Mutating a nanobody against a bacterial ABC transporter

The target is an ABC transporter from Pseudomonadota, possibly a single domain of it: MRAARRAAVAWLAAASLLGGCAAAGSPAASRDPLEPLNRAVFEFNDTVDRAVLEPVARRYHDYLPENLRMVIGNVFGNLADLWTAANQLLQGKPAEAASDLSRFVLNSTLGFAGLADIATPAGFEKHHEDFGQTLGRWGLPAGPYLVLPLLGPSSLRDAPGRFVDYQGDLVLAIDSAGQRNNALVLRTIDERAQLLRAQRLVEGAALDRYSFIRDGYLQRRRNQVYDGNPPEEEAPAYDSEDDPEAPGASGAPAAAPTTVPASVPRTDGNR

The starting binder is a nanobody, numbered sequentially like the target: DVQLVESGGGLVQPGGSLRLSCAASESISKIDPLAWYRQGPGEQRELVAVIFEDGSTLYADSVKGRFTISRDNAKNMVYLLMSNLRPEDTAVYYCNRDAYHPWGQGTQVTVSS

A model of the two together, with the target as the first chain:
């Protein structure tokens, strides 16, 4: 894990050096002022994914029974609930924090150390909160779009937020380097396997995958920040419990929150 | 094996509108997502729009703001409302659930003065 952190820091430092003069002159006008750099990093990530991660995730999906994959997802989801509760509290949402903590306690005890999710049927809704969302709730704008080496889409706000999230990641707190690294690999494989269905949509089609993923990421993150549970998060197509598998869509219900024109409502006469 | 049949194509002038329909042989409530693709003369097939079961949508950059995808699960229909059509939108349009399922005959859309 420390080697991966050093590699990530080295890549971030290199990216900062390359993008420094471009960022200095343009604080606001474009959401993707670093597009040439981001495309290069995207192509690197895509190459690594196709060479290693995607083939492994496909074998994981094809050879492990669905019930076992669900159990694996439940365990990691339970570990994530604790950090989600911390972020709910930091955002000033104590009721949601208590609910997420209750999920962790219930699933850890009556759910056999997180193997079973009994909190959701009991009425404790699963949430996904991270420090990037906390920073956005505190007023920090997302800033320019960034693609991180091996870590994928992010932003100027969300990249340092990810570093803080690592401090609350219970998997990274595992003392045994062997057990920790195996758990991280398994989580990464499971998360990637959950995206295989969405991948089939775009395979063989002509589209700019970079822009497609960028626009989906930025829209999703904006909605996550502004109301804590934007309509896109309530689009529980297949995986109502997991944030990492959310389709790259703006899939929020509340598709018509036309109540927003509160400042100057168009009253009457509008038939 | 669900069969998807495209219809509604035709000749329109630039700036015109057209609504494409995709009829399914079985219930589309079990099919998520559903998508429209198009293939111009001598070009690769491209993804145009996607609709998910929960109603969320994604569009290609070239059609954002002009095209609208919708679905009607009760009628087993998927629609593509195309507005402000341009000559470059001329293509055979296909409805499918991903790139690995058999393609239908498609429906020709021609935008020409």
């Amino acid at each position: 894990m420390r080697a991966a952190r050093r590699a990530a820091v080295a890549w971030l430092a290199a990216a900062s050096l390359l993008g420094g003069c471009a960022a200095a002159g343009s604080p606001a006008a474009s959401r993707d002022p670093l597009e040439p750099l981001n495309r290069a990093v995207f192509e690197f990530n895509d190459t690594v994914d196709r060479a290693v991660l995607e083939p492994v995730a496909r074998r994981y999906h094809d050879y492990l029974p669905e019930n076992l994959r669900m159990v694996i997802g439940n365990v990691f989801g339970n570990l994530a609930d604790l950090w989600t509760a911390a972020n709910q509290l930091l955002q000033g949402k104590p009721a949601e924090a208590a609910s997420d903590l209750s999920r962790f306690v219930l699933n850890s005890t009556l759910g056999f150390a997180g193997l079973a999710d009994i909190a959701t049927p009991a009425g404790f809704e699963k949430h996904h909160e991270d420090f990037g969302q906390t920073l956005g709730r505190w007023g920090l704008p997302a800033g320019p779009y960034l693609v991180l080496p091996l870590l994928g889409p992010s932003s100027l706000r969300d990249a340092p937020g990810r570093f803080v999230d690592y401090q609350g990641d219970l998997v990274l707190a595992i003392d045994s380097a062997g057990q920790r690294n195996n758990a991280l690999v398994l989580r990464t494989i499971d998360e990637r396997a959950q995206l295989l269905r969405a991948q089939r949509l775009v395979e063989g089609a002509a589209l700019d995958r970079y822009s497609f993923i960028r626009d989906g990421y930025l829209q999703r993150r904006r909605n996550q920040v502004y109301d804590g549970n934007p309509p896109e998060e309530e689009a529980p197509a297949y995986d109502s419990e997991d944030d990492p598998e959310a389709p790259g869509a703006s899939g929020a219900p509340a598709a018509a929150p036309t109540t927003v024109p509160a400042s100057v409502p168009r009253t009457d006469g509008n038939r | 094996d669900v069969q998807l049949v495209e219809s509604g194509g035709g000749l329109v002038q630039p700036g015109g509108s057209l609504r494409l329909s995709c009829a399914a042989s079985e219930s589309i409530s079990k099919i998520d997502p559903l998508a429209w693709y198009r293939q111009g003369p001598g070009e690769q097939r491209e993804l145009v729009a996607v609709i998910f079961e929960d109603g969320s949508t994604l569009y290609a950059d070239s059609v954002k703001g002009r095209f609208t995808i919708s679905r009607d699960n009760a009628k087993n229909m998927v629609y593509l409302l195309m507005s402000n059509l341009r000559p470059e939108d001329t293509a055979v349009y296909y409805c499918n659930r991903d790139a690995y399922h058999p393609w239908g005959q498609g429906t020709q859309v021609t935008v020409s003065s």

All structures and binding changes here are computed predictions, and none has been checked by measurement.

Round 1 makes V50I and F52L in the binder's CDR2, where both original residues pack against the target's Leu201. Computed binding goes down. The variant has no reliable pose, so its contacts are unknown, and neither mutation can be blamed alone.

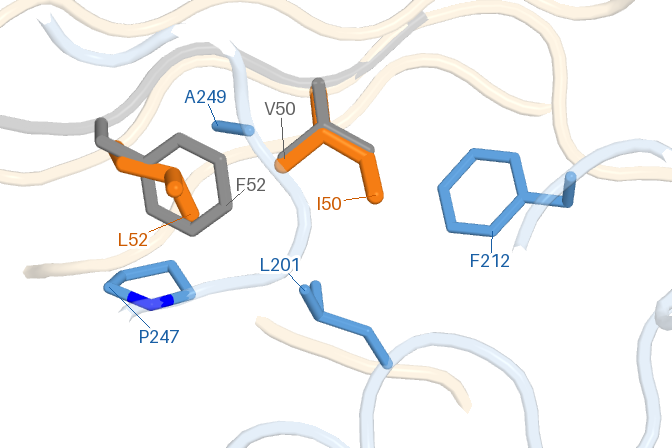
V50I and F52L near the target's Leu201 and Phe212, with old side chains gray, new ones orange and target residues blue. Only one of the repeated predictions is pictured each time, with dashes for its possible hydrogen bonds; the text counts only contacts that most of the models share.

Round 2 combines D32E, F52N, D54L and Y100F. The binder's Asp32 makes a backbone hydrogen bond to target Arg197, Phe52 rests on Leu201, Asp54 has no steady partner, and Tyr100 packs and hydrogen-bonds with Glu203. The variant ranks lower and cannot be placed confidently. Losing a greasy ring at 52 or the hydroxyl at 100 may contribute.

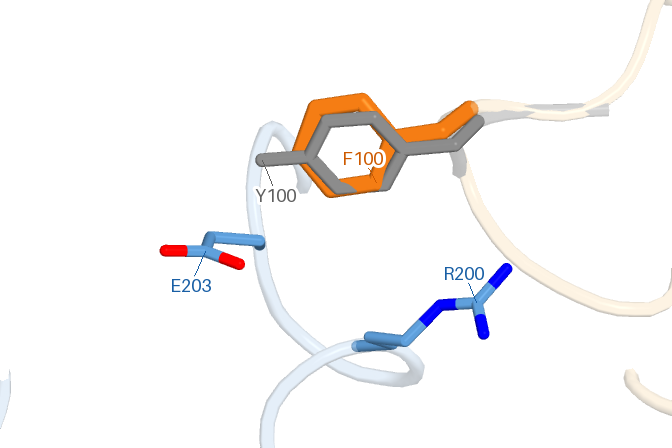
Y100F beside the target's Arg200 and Glu203.

Round 3 pairs D54E with A99L. Asp54 has no consistent contact, and Ala99, in CDR3, only grazes the target's Arg200 and Glu203. This is a poorer predicted binder, with an uncertain pose. Leucine may be too bulky beside those charged residues.

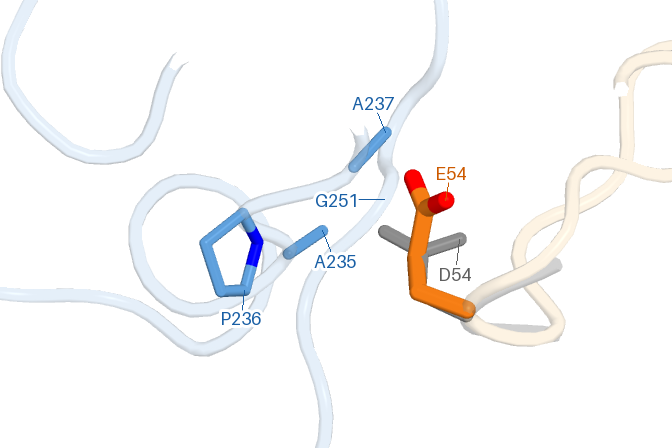
D54E with the target's Ala235, Pro236 and Ala237.

Round 4 tries T57G, at a CDR2 threonine with no lasting target contact. Computed binding goes up, and this becomes the running best. The pose shifts, and Gly57 forms a backbone hydrogen bond with the target's Gln219. Glycine's flexibility probably lets the main chain approach this helix.

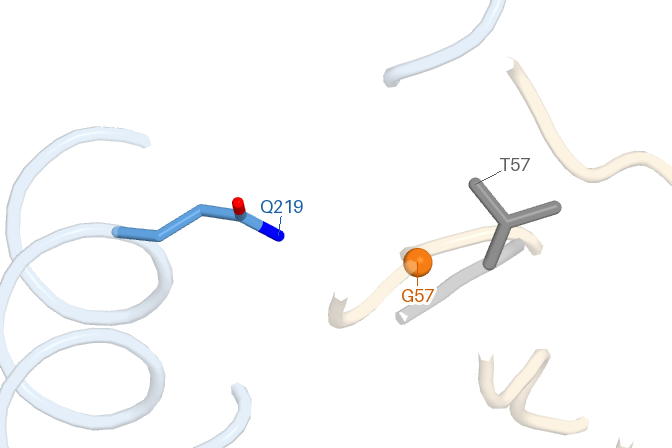
T57G and the target's Gln219.

Round 5 introduces S56D, G57L, L58A and Y100R. Ser56 has no regular partner, Gly57 bonds to the target's Gln219, Leu58 covers Phe212 and Gly216, and Tyr100 contacts Arg200 and Glu203. The prediction scores far below the running best. No dependable pose emerges, but plausible costs include undoing the glycine, shrinking a hydrophobic contact and putting a positive charge near Arg200.

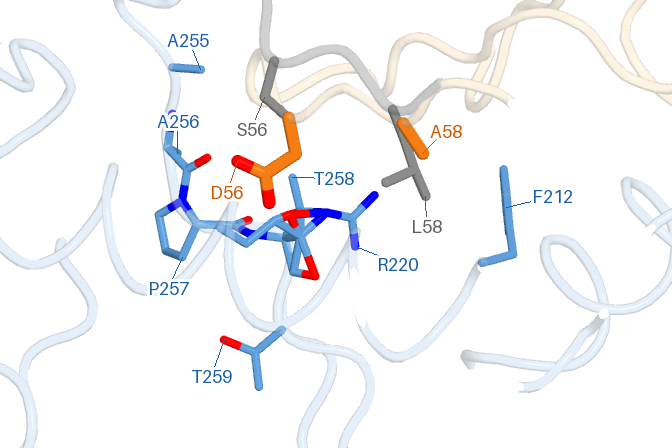
S56D and L58A with the target's Phe212 and Arg220.

Round 6 makes D98W and Y100W in CDR3. Both old residues pack on the target's Arg200; Asp98 also forms a salt bridge with it, and Tyr100 hydrogen-bonds to Glu203. Computed binding drops sharply, leaving the pose unresolved. Tryptophan cannot replace a salt bridge, and two large rings may crowd this charged patch.

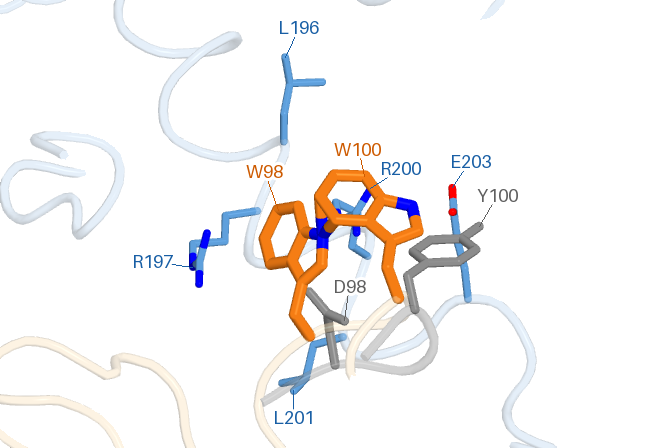
D98W and Y100W near the target's Arg197, Arg200 and Glu203.

Round 7 changes CDR2 with V50Q, F52G, S56P and L58M. Val50 lies against the target's Leu201, Phe52 now against Arg220, and Leu58 against Phe212 and Gly216, while Ser56 has no steady contact. The design ranks lower, without a trustworthy pose. Reduced hydrophobic packing or a loop reshaped by glycine and proline could be responsible.

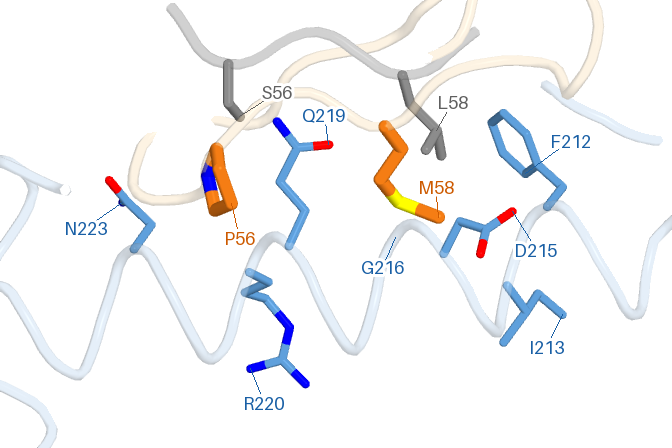
L58M and S56P along the target's Phe212, Gly216, Gln219 and Arg220.

Round 8 brings S56T and R97D. Ser56 still lacks a partner, and Arg97, in CDR3, brushes the target's Leu201. A better predicted binder results, and it takes over as the running best. Thr56 packs on Gln219, while Asp97 lightly touches Arg197 and Leu201. In the shifted pose, the binder's Pro33 gains packing on Ala198, Tyr37 on Leu201, and Asp98 on Arg197 instead of Arg200. Hydrogen bonds from the binder's Arg45 to Ala206 and Tyr100 to Glu203 disappear. The added methyl group and the charge reversal near target arginines could each help.

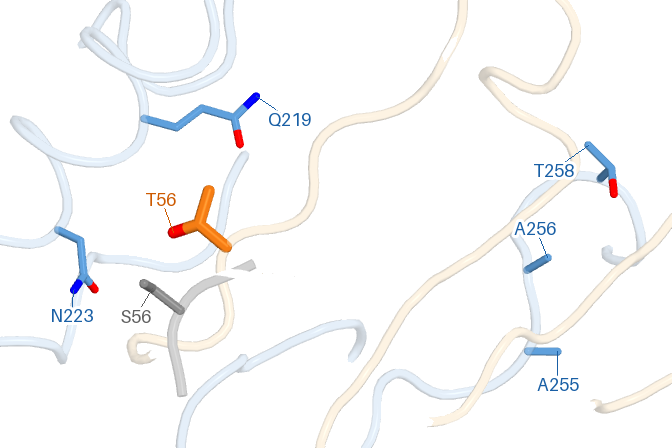
S56T beside the target's Gln219 and Asn223.

Round 9 tests D32Y alone, at the CDR1 aspartate that makes a backbone hydrogen bond to the target's Arg197. It ranks far lower. Tyr32 keeps that bond, but the pose moves and the binder's Leu47 leaves the target's Leu207. A bulky neutral ring apparently suits this arginine's surroundings less well than an acid.

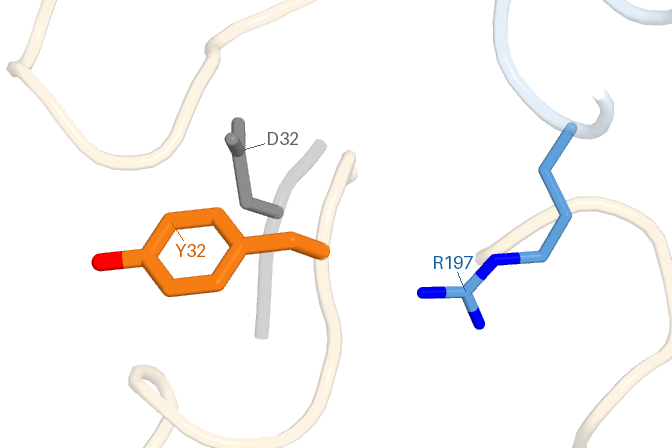
D32Y and the target's Arg197.

Round 10 combines P33R and L58M. Pro33 sits on the target's Ala198 and Leu201, and Leu58 on Phe212 and Gly216. Computed binding falls steeply, and the variant's placement is unclear. Arginine may fit poorly on a nonpolar patch close to Arg197, though the methionine's share is unknown.

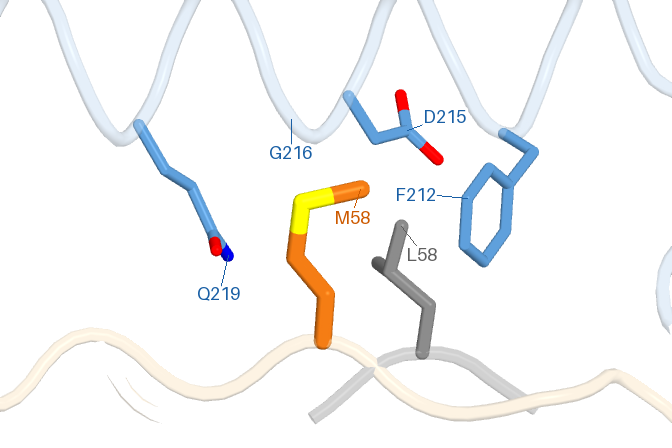
L58M with the target's Phe212 and Gly216.

Round 11 makes K30R, I31K, F52L and L58V. Lys30 and, in the current pose, Phe52 lack steady contacts; Ile31 skims the target's Arg197, and Leu58 covers Phe212 and Gly216. This variant scores above the running best and replaces it. Arg30 and Lys31 find no stable partners, Leu52 packs on Arg220, and Val58 keeps both contacts. As the pose shifts, the binder's Asp32 and Asp98 gain salt bridges to Arg197. Smaller hydrophobic side chains may seat CDR2 better. F52L also appeared in round 1, so its effect may depend on the accompanying residues.

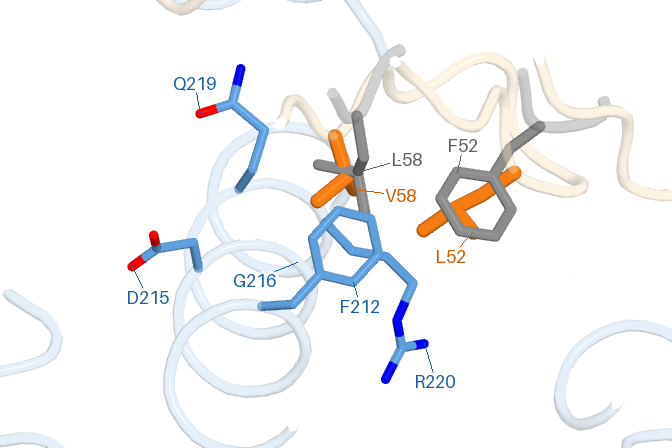
L58V and F52L facing the target's Phe212, Gly216 and Arg220.

Round 12 tries P33Q, L52I, D54E and Y100H. Pro33 packs on the target's Ala198 and Leu201, Leu52 on Arg220, and Tyr100 on Arg200, while Asp54 just reaches Arg220, Asn223 and Gln224. It is a much poorer predicted binder, with no settled pose. Both variants that replace Pro33 fare badly, hinting that its rigidity matters, although neither isolates it.

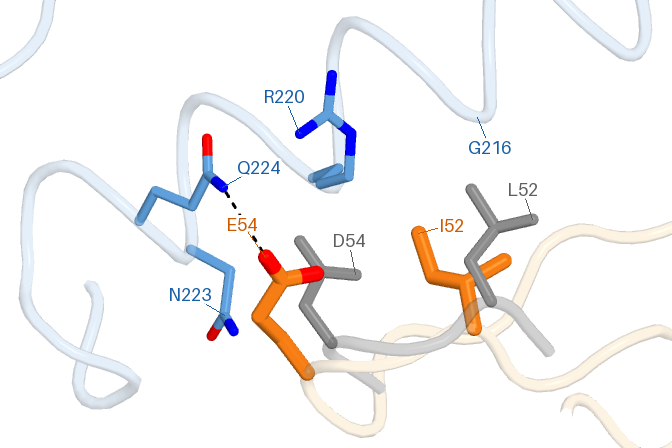
D54E and L52I near the target's Arg220, Asn223 and Gln224.

Round 13 makes the reversion R30K, where the arginine has no steady target contact. Computed binding is essentially unchanged, and the running best keeps Arg30. The pose shifts, but lysine finds no partner either, suggesting that K30R contributed little in round 11.

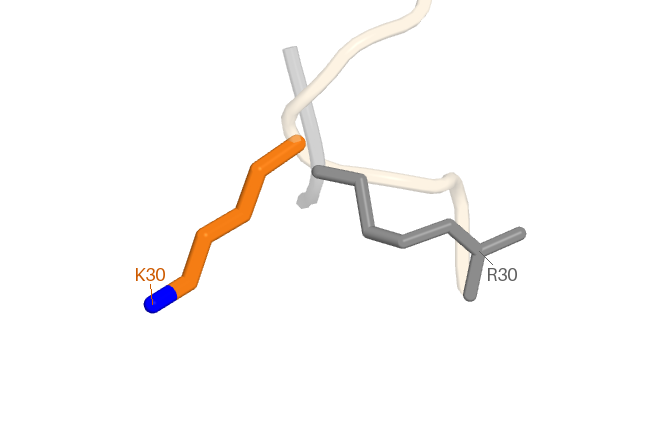
R30K, with no target residue close enough to draw.

Round 14 pairs L34Y with D54E. Leu34, in CDR1, grazes the target's Leu201, and Asp54 grazes Arg220, Asn223 and Gln224. The variant ranks about level, so neither mutation is kept. Tyr34 stays marginal, but in a shifted pose Glu54 packs on Arg220 and Gln224, forming a salt bridge and a hydrogen bond respectively. The binder's Asp97 adds a backbone hydrogen bond to Arg197. Why these extra contacts bring no gain is unclear.

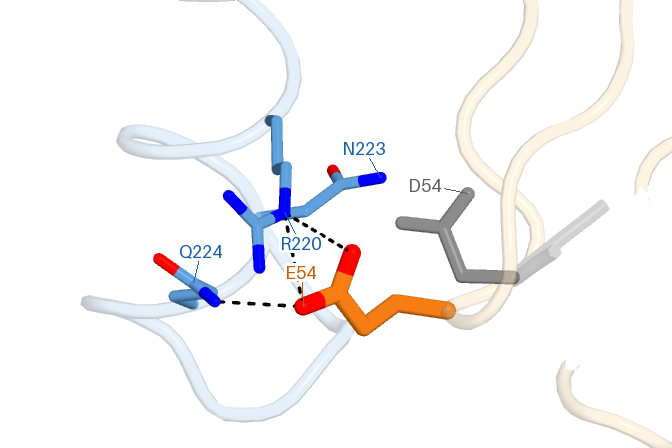
D54E with the target's Arg220, Asn223 and Gln224.

Round 15 makes D32E and E53D. Asp32 forms a salt bridge with the target's Arg197, and Glu53, in CDR2, hardly reaches Arg220. Computed binding rises, giving a new running best. Glu32 keeps the bridge and adds packing, while Asp53 and Asp54 both bridge to Arg220. The pose shifts, and the binder's Leu47 gains a backbone hydrogen bond to Ala205 and packing on Ala206. Pro33 loses its packing, and Asp98 its bridge to Arg197. Both mutations preserve charge, so better-matched side-chain lengths are the likely benefit.

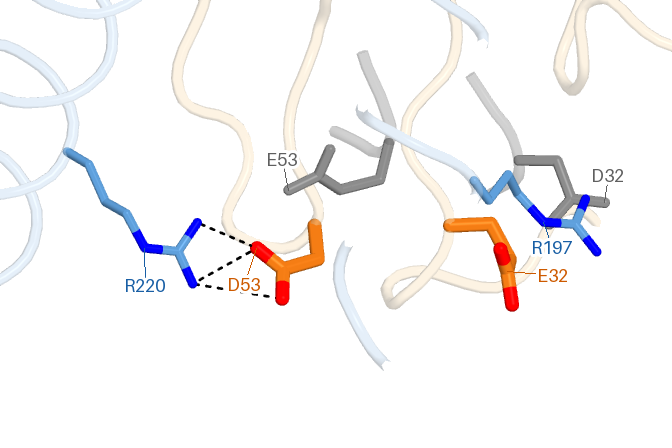
D32E and E53D with the target's Arg197 and Arg220.

The round 15 design is the overall best, a far better predicted binder than the start, with a moderately confident interface: DVQLVESGGGLVQPGGSLRLSCAASESISRKEPLAWYRQGPGEQRELVAVILDDGTGVYADSVKGRFTISRDNAKNMVYLLMSNLRPEDTAVYYCNDDAYHPWGQGTQVTVSS

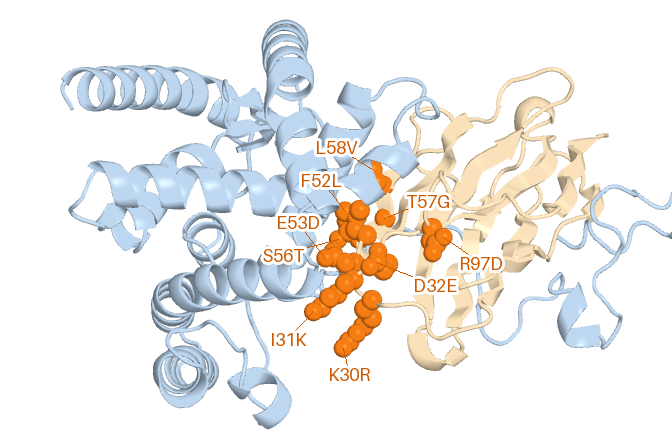
The final complex, with the target pale blue, the binder pale orange and the changed side chains as orange spheres.

The predictions favor acidic binder residues facing the target's arginines: Glu32 and Asp97 for Arg197, Asp98 for Arg200, and Asp53 and Asp54 for Arg220. Tyr100 also packs on Arg200. The target's nonpolar stretch suits hydrophobic partners, with the binder's Ala35 and Tyr37 on Leu201, and Leu47, Val50 and Val58 on Phe212. In CDR2, the favored combination includes Leu52 and Thr56 against Arg220 and Gln219, with glycine at 57. At the edges, the binder's Arg19 and Lys64 pair with Asp243 and Asp215.

The predictions disfavor tyrosine at binder position 32 and paired tryptophans at 98 and 100. Replacing Pro33 or Tyr100 also looks risky, though that evidence comes only from combined mutations.